Design review of a minibinder against the minor capsid protein

Target, the minor capsid protein: MDVLNQLAKSINKNVSELPTKLLLGYVDKDKPLSLYAQPGSKILEEDYDGNQEKLLPFEIAFKTQDLAKGNAVMYAISTYLDNLDHLDTDGSYTVQSLDIDPQPFLTTIDVADNGLFLLDFSLTIYTQKTTRSFK

Starting binder: SLEEEDKAILRQMYEEVKERAREVGPNPEVERLIEYVAQNYEEPVKAYRLLRKAFRILFALSN

Predicted structure:
């Protein structure tokens, strides 16, 4: 299941305001714009055939000294995600919805005046049980 | 499984916090938070929240 890779690919391709490539993993000097999964994924519903509706939480982080740019970039990503109507998949799941947590982006400022901007969102997916046969 | 995925996410964040703590140097609040994570490792969302708090403190102290 390649949800993180597909999210990163979609954002990098379609959000022209990005000042640098969005990379997977936690924010640092070499990865100022980053995307990662958060714990607390939930099975919202499951049927007797093992098909599941799941909620997957994610976070995007952006480190920048330019606070106006920080807000503009995060707003552009948020607007793109809020209007998202298609995401490629590897066929192991389908995307049902994407929900953005409506919180302010800027969370803290470091000693060099880098702001840490965060965007929390969740993806609701549907997985179909894959039939296995042992031969 | 969801539990295995949560544990993998926790381990990755824990290593990021530890690496950042080495760079920043000793901090009593961060050390206390890391200790609380060890006491709460069976509650992944709670443990992650403690790690996020530690990460934000370390972020504020670094560049």
């Amino acid at each position: 299941m390649d949800v993180l890779n597909q999210l990163a690919k979609s954002i990098n391709k379609n959000v022209s305001e990005l000042p640098t490539k969005l990379l997977l993993g936690y924010v640092d000097k070499d990865k100022p714009l980053s995307l990662y999964a958060q714990p607390g994924s939930k099975i919202l519903e499951e049927d007797y055939d093992g098909n599941q509706e799941k909620l997957l939480p994610f976070e995007i982080a952006f480190k920048t000294q330019d606070l106006a740019k920080g807000n503009a970039v995060m707003y552009a990503i948020s607007t793109y995600l809020d209007n998202l109507d298609h995401l490629d998949t590897d066929g192991s799941y389908t995307v049902q919805s994407l929900d953005i947590d409506p919180q302010p982006f800027l969370t803290t400022i470091d000693v060099a005046d880098n702001g840490l901007f965060l965007l929390d969102f969740s993806l609701t997916i549907y997985t179909q049980k894959t039939t296995r046969s042992f031969k | 499984s969801l539990e295995e995925e949560d544990k993998a996410i926790l381990r990755q964040m824990y290593e990021e916090v530890k690496e950042r703590a080495r760079e920043v140097g000793p901090n009593p609040e961060v050390e206390r938070l890391i200790e609380y994570v060890a006491q709460n490792y069976e509650e992944p969302v709670k443990a992650y929240r403690l790690l996020r708090k530690a990460f934000r403190i370390l972020f504020a102290l670094s560049n």

The structures and binding effects reported here, however plausible, were computed rather than measured.

1. With F55I and R56L in place on binder helix 3, predicted binding was weaker than for the starting design, which remained the current lead. F55 had rested against target V27, whereas the smaller isoleucine met target Y26. R56 had only grazed target T107, T108 and L118, and leucine settled against target L116. Nearby, binder R52 lost its hydrogen bond to target Q38, while binder Y48 gained hydrogen bonds to target Q38 and E59. Losing the aromatic ring may have outweighed the gains, but the two mutations were not separated.

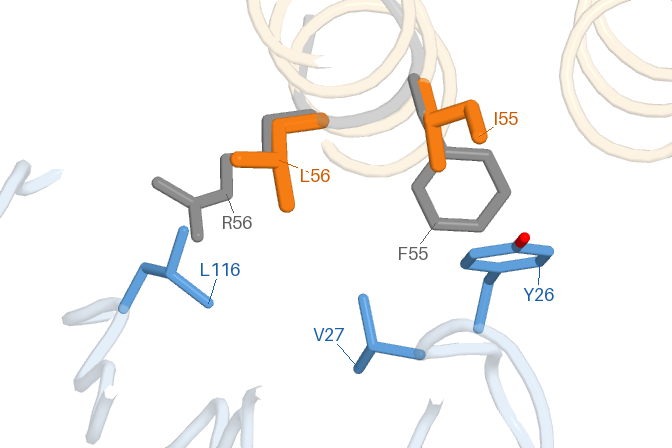
F55I and R56L near target Y26, V27 and L116, with the old binder overlaid on the new pose, old side chains in gray, new ones in orange and target residues in blue. Only one of the repeated predictions is pictured each time, with dashes for its possible hydrogen bonds; the discussion ignores those that don't recur across predictions.

2. Judged against the current lead, the candidate carrying D6S and F55M had a far looser predicted hold on the target. On binder helix 1, D6 had lain against target P39 and hydrogen-bonded to the backbone of target G40, while F55 on helix 3 had covered target V27. The candidate could not be placed reliably, so its contacts were unknown. Serine may have been too short to reach G40, and methionine lacked the flat face of phenylalanine.

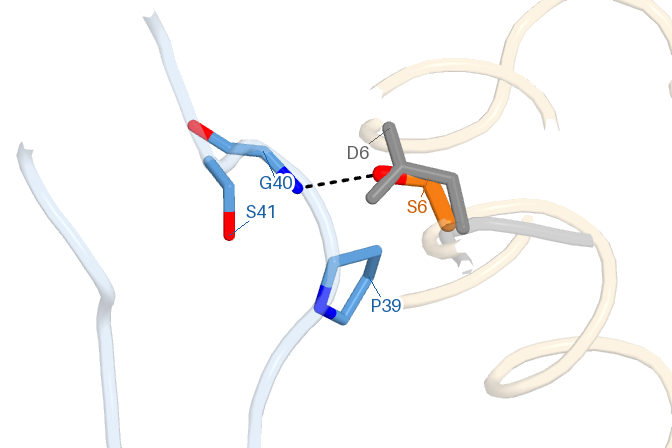
D6S beside target P39, G40 and S41.

3. E16V and Y41M in the binder gave a candidate predicted to be on par with the current lead, and neither was kept. Valine at position 16 of helix 1 touched target Y26 as glutamate had, suggesting that this contact did not need a charge. Binder position 41, in a loop, had no lasting target contact with either side chain. The hydrogen bonds from binder R52 to target Q38 and from binder S62 to target V111 disappeared at no apparent net cost.

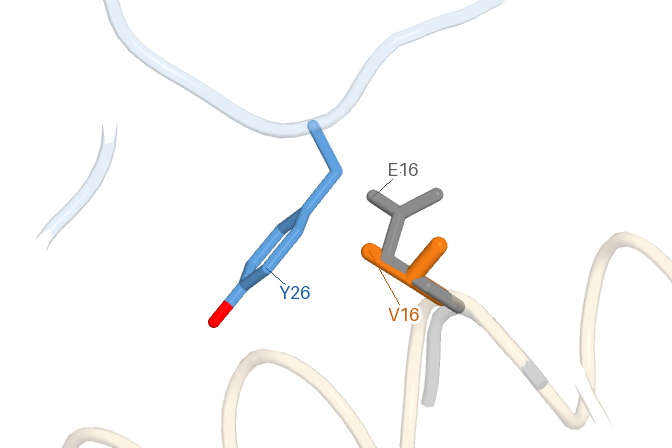
E16V next to target Y26.

4. Here D6Y and M13G, both on helix 1, were examined. Modelled binding was greatly diminished, and no dependable pose emerged. Tyrosine replaced the small aspartate that had fitted against target P39 and G40, and glycine removed the side chain that had leaned on target Y26. Crowding at the target loop, lost packing and glycine's tendency to loosen a helix could each have contributed.

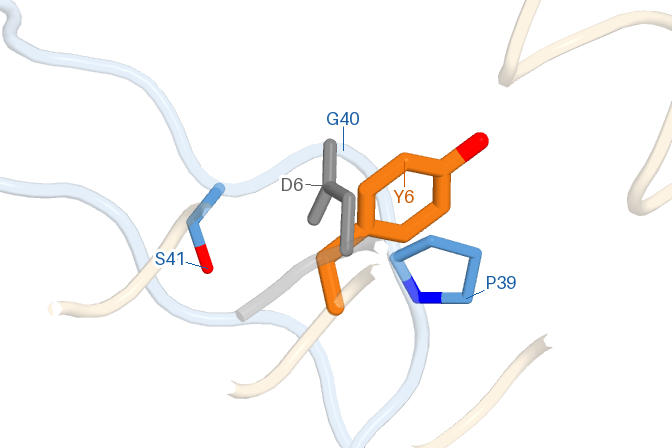
D6Y near target P39, G40 and S41, with the candidate overlaid on the earlier design's pose.

5. For I9P, the predicted effect on binding was unfavorable. I9 had nestled against target A37, Q38 and P39, and the proline candidate had no trustworthy placement. Proline offers less nonpolar reach and cannot donate a backbone hydrogen bond, so it probably disturbed both that packing and helix 1 itself.

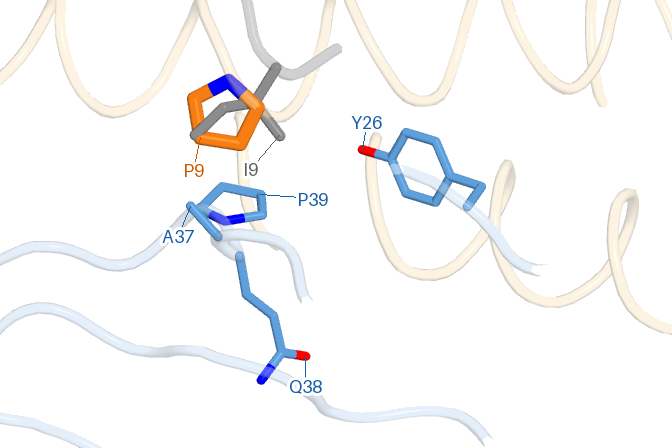
I9P facing target Y26, A37, Q38 and P39.

6. With E3D in place, computed binding was about the same as for the current lead, which was retained. Neither acid at this helix 1 position engaged the target steadily, consistent with a shorter side chain of the same charge mattering little. The backbone hydrogen bond between binder S62 and target V111 again went missing without an evident penalty.

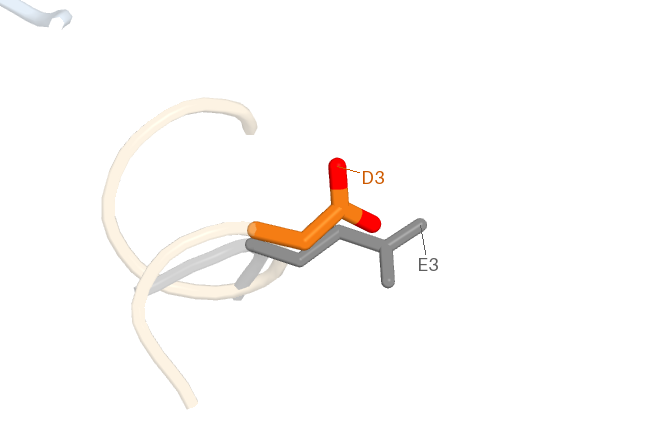
E3D on the binder, with no target residue near enough to be drawn.

7. Compared with the current lead, the D6F and R52H candidate's modelled grip was far looser. D6 had bonded to the backbone of target G40, and R52 on helix 3 had formed a hydrogen bond with target Q38 and a salt bridge with target E59. The new binding geometry was unresolved. Phenylalanine cannot make aspartate's hydrogen bond, and histidine is shorter than arginine and mostly uncharged, so both helices may have lost a polar anchor.

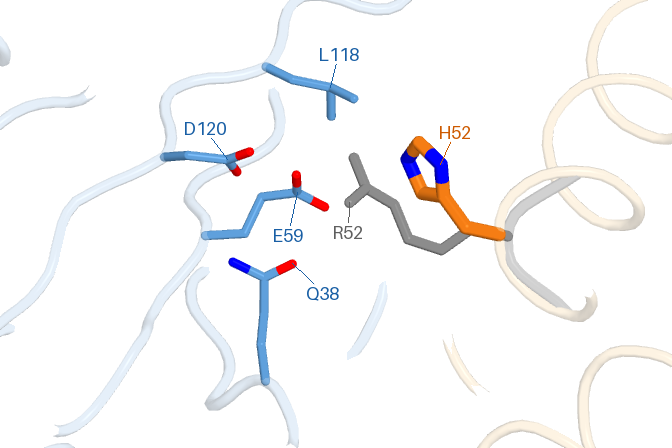
R52H near target Q38, E59, L118 and D120, with the candidate superimposed on the earlier design's pose.

8. I9Y in the binder was predicted to make it a far poorer binder than the current lead. Isoleucine had fitted against target A37, Q38 and P39, where a strand runs into a loop, but no credible pose was found with tyrosine. Its long, rigid ring was probably too large for the space. Together with I9P, this suggested a need for a compact nonpolar side chain that also suits a helix.

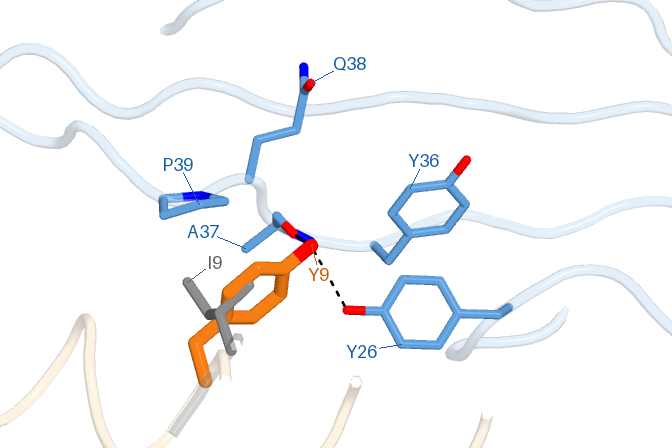
I9Y among target Y26, Y36, A37, Q38 and P39.

9. The next mutation examined was A60K, at the end of helix 3. Predicted binding was diminished by it. A60 had shared a backbone hydrogen bond with target V111, whereas lysine merely brushed target T108, I109, D110 and V111. Binder S62 also lost its bond to V111. The lysine formed no salt bridge with target D110, and its bulk may have eased the helix end away from the strand.

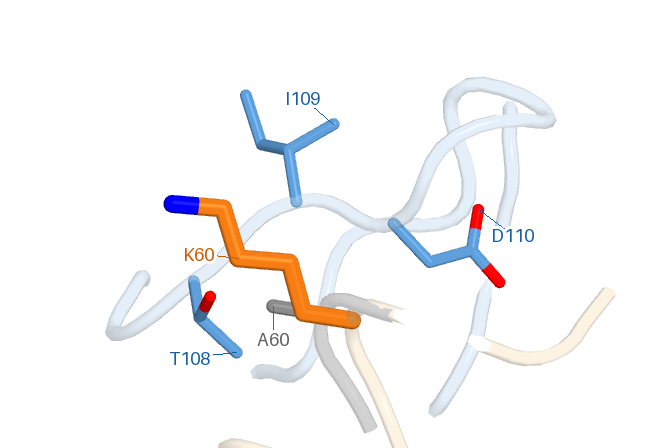
A60K alongside target T108, I109 and D110.

10. For L2Y, near the start of helix 1, the computed binding verdict was unfavorable. Leucine had lain across target S41, K42 and I43. Tyrosine kept S41 and K42 and added a hydrogen bond to the K42 backbone, but gave up I43. The nonpolar fit against that isoleucine was apparently worth more than the new polar contact.

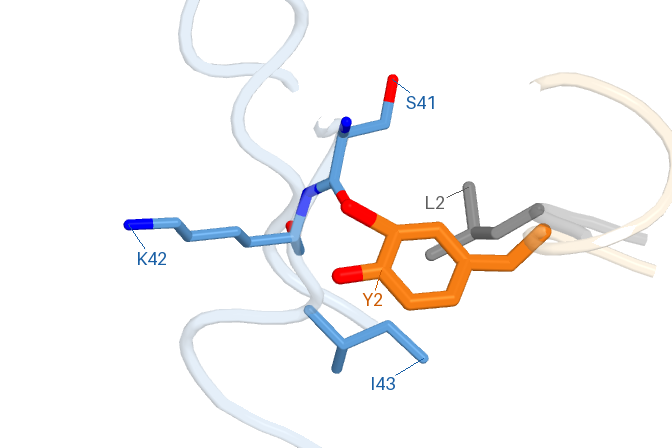
L2Y beside target S41, K42 and I43.

11. With L10A in place, predicted binding was far stronger than for the starting design, and this candidate became the current lead. Neither leucine nor alanine at this helix 1 position made steady contact with the target, so the contacts did not explain the gain. One possibility was that the small, helix-favoring alanine let neighboring binder residues D6, I9 and M13 seat more comfortably.

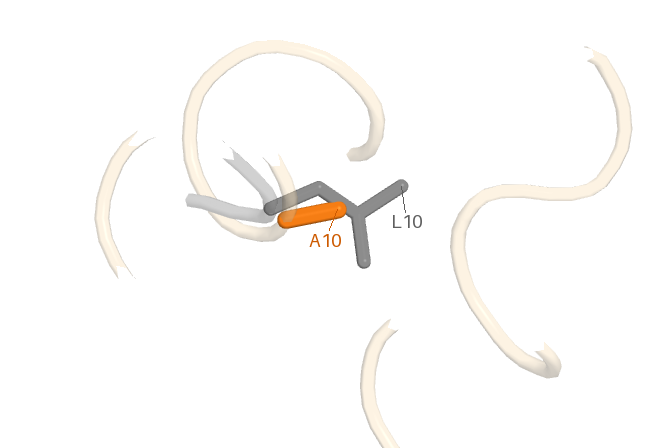
L10A on the binder, with no target residue within drawing range.

12. Judged against the current lead, now carrying L10A, the R20E candidate's expected hold on the target was far looser. R20 on helix 1 had hydrogen-bonded to the backbone of target V27 and rested against target D28. Glutamate kept neither contact, and a new one between binder F59 and target I109 did not compensate. Glutamate cannot donate a hydrogen bond as arginine does, and its negative charge may also have been repelled by D28.

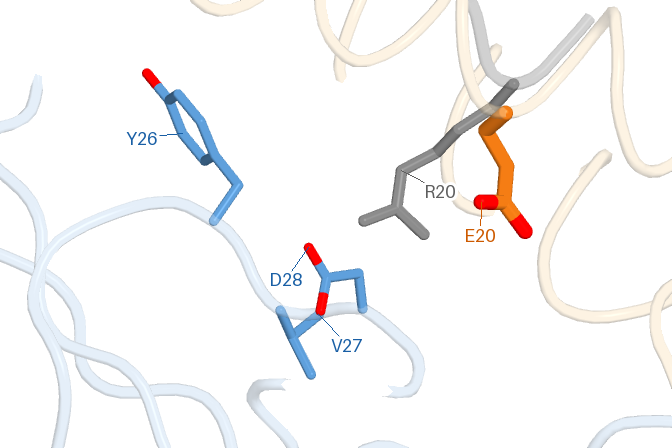
R20E near target Y26, V27 and D28.

13. D6I in the binder gave a candidate predicted to bind far more poorly than the current lead, with no reliable pose. Unlike the earlier changes at position 6, this one came alone and so isolated the aspartate's importance. Isoleucine could offer nonpolar surface to target P39 but no side-chain hydrogen bond to target G40. A need for a precisely placed carboxylate would also fit the serine, tyrosine and phenylalanine candidates.

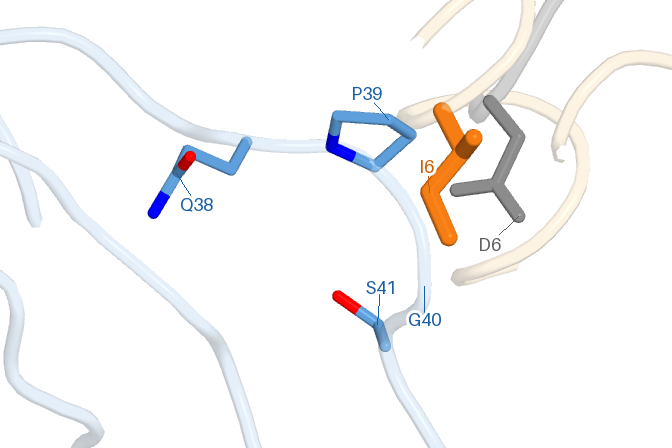
D6I near target Q38, P39, G40 and S41, with the candidate overlaid on the earlier design's pose.

14. Here R20I and S62Y were examined together. Computed binding was sharply diminished, and the binder's placement became uncertain. Isoleucine could not reproduce the hydrogen bond from R20 to target V27 and had less reach toward target D28. S62, in the binder's terminal loop, had bonded to target V111 through its backbone, which tyrosine could in principle still do. The R20E result made position 20 the likelier cause, though the tyrosine's bulk could not be excluded.

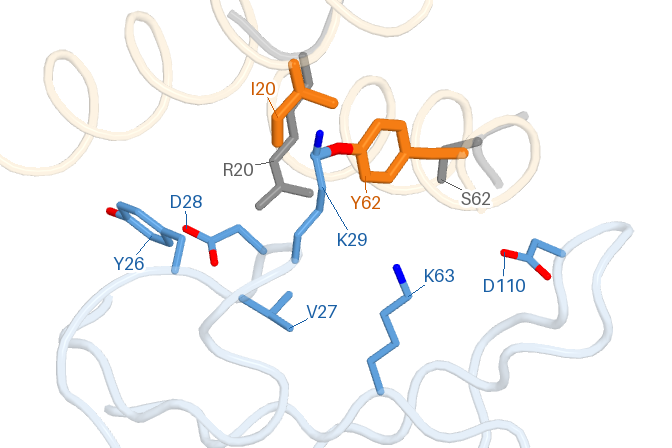
R20I and S62Y with target Y26, V27, D28, K29, K63 and D110.

15. For R56I, the predicted binding verdict was favorable, and the mutation joined L10A in the current lead. On helix 3, arginine had only skimmed target E59, L116 and L118, whereas isoleucine sat against target T107 and T108. A compact, branched side chain probably matched the nonpolar parts of those threonines better than a long charged one. The gain came even though binder R52 lost its hydrogen bond to target Q38, as did binder S62 to target V111.

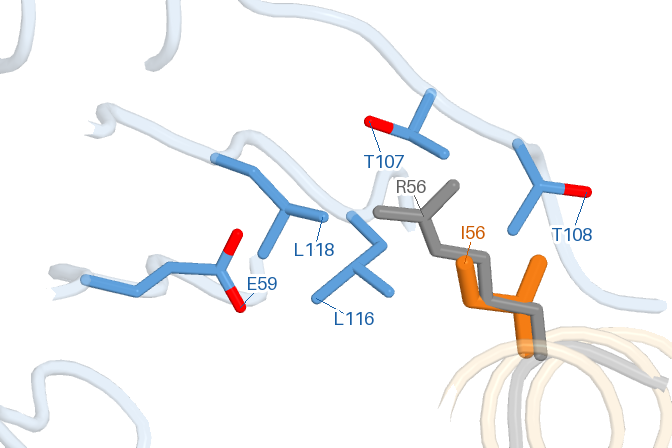
R56I facing target E59, T107, T108, L116 and L118.

16. With Y36E and V37A in place on binder helix 2, modelled binding was stronger than for the current lead, and both were carried forward. Neither position touched the target consistently before or after, leaving the gain unexplained by contacts. Glutamate and alanine generally suit helices better than tyrosine and valine, so the binder's own fold may have benefited. Neither mutation could be credited alone.

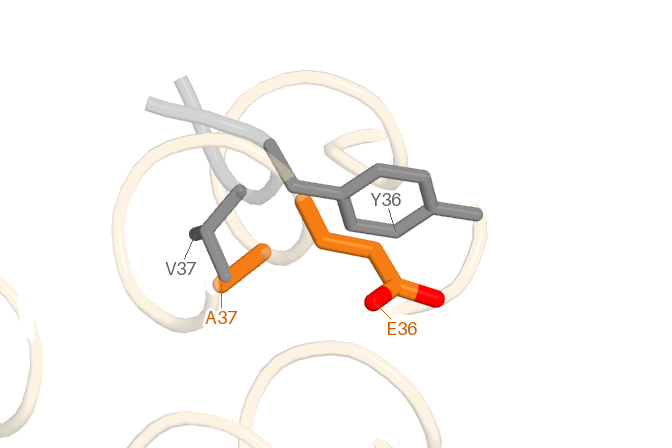
Y36E and V37A on the binder, with no target residue close enough to appear.

17. Set against the current lead, the R20V candidate's predicted hold was looser. Arginine's hydrogen bond to the backbone of target V27 vanished, and valine found no lasting contact in its place. As with glutamate and isoleucine, the likely shortcoming was the lack of a long side chain able to donate a hydrogen bond to this target loop.

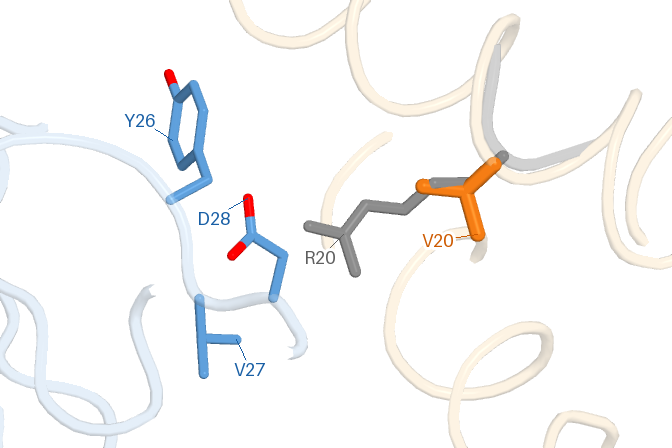
R20V opposite target Y26, V27 and D28.

18. I56N in the binder was expected to bind more poorly than the current lead and was not kept. Isoleucine's packing against target T107 and T108 gave way to glancing contact with those residues and target L116. Binder Y48 lost contact with target Q38, and binder R52 lost a salt bridge to target D120. New hydrogen bonds from the backbones of binder A60 and N63, to target V111 and K63 respectively, did not make up the difference. Since asparagine is polar and only somewhat smaller, the result supported a role for nonpolar packing here.

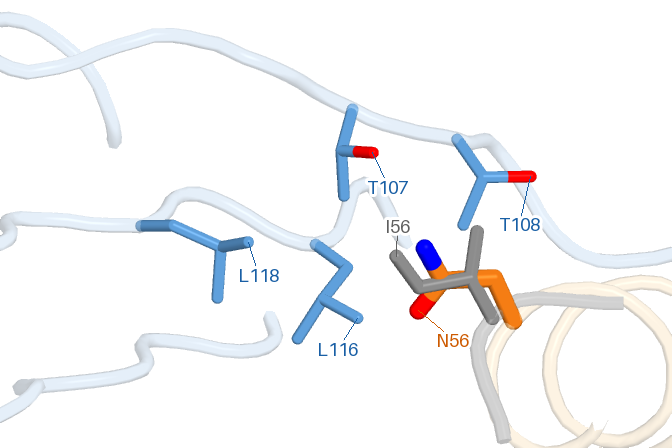
I56N beside target T107, T108, L116 and L118.

The best design overall was candidate 16, which carried L10A, Y36E, V37A and R56I and was predicted to bind far better than the start, with a confidently modelled interface.

Final binder: SLEEEDKAIARQMYEEVKERAREVGPNPEVERLIEEAAQNYEEPVKAYRLLRKAFIILFALSN

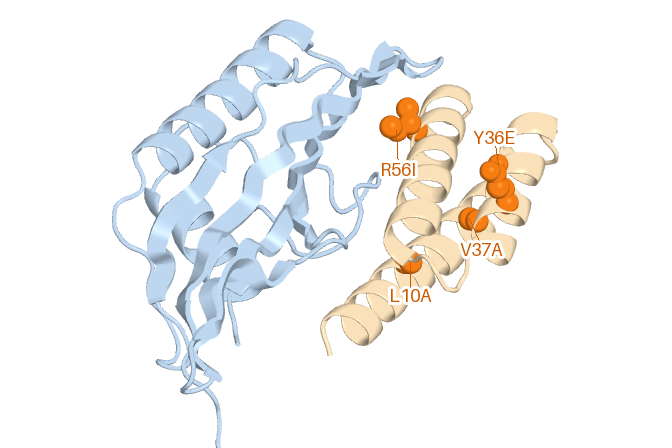
The whole final complex, with the target in pale blue, the binder in pale orange and the side chains that differ from the start as orange spheres.

On binder helix 1, the predictions favored polar anchors to the target backbone: aspartate at position 6 for target G40 and arginine at 20 for target V27. They also favored aliphatic packing, with leucine at 2 against target S41 to I43 and isoleucine at 9 against target A37 to P39. Binder Q12, M13 and E16 gathered around target Y26, and position 16 appeared to tolerate valine.

On helix 3, the favored design placed binder V45 and Y48 against target P39, and binder R52 in salt bridges with target E59 and D120. Binder F55 met target V27, and nonpolar I56 met target T107 and T108. Binder F59 lay across target K63, T108, D110 and N114 to L116. Of these positions, only 56 was varied alone, so the others' needs were less certain. Away from the interface, alanine at binder position 10 and the pairing of binder E36 with A37 were preferred.

The predictions argued against replacing binder D6 or R20, and against proline at 9, tyrosine at 2 or 9, asparagine at 56 and lysine at 60. They gave little reason to trade nonpolar packing for extra hydrogen bonds, including those between the binder's tail and target V111, which the best design did without.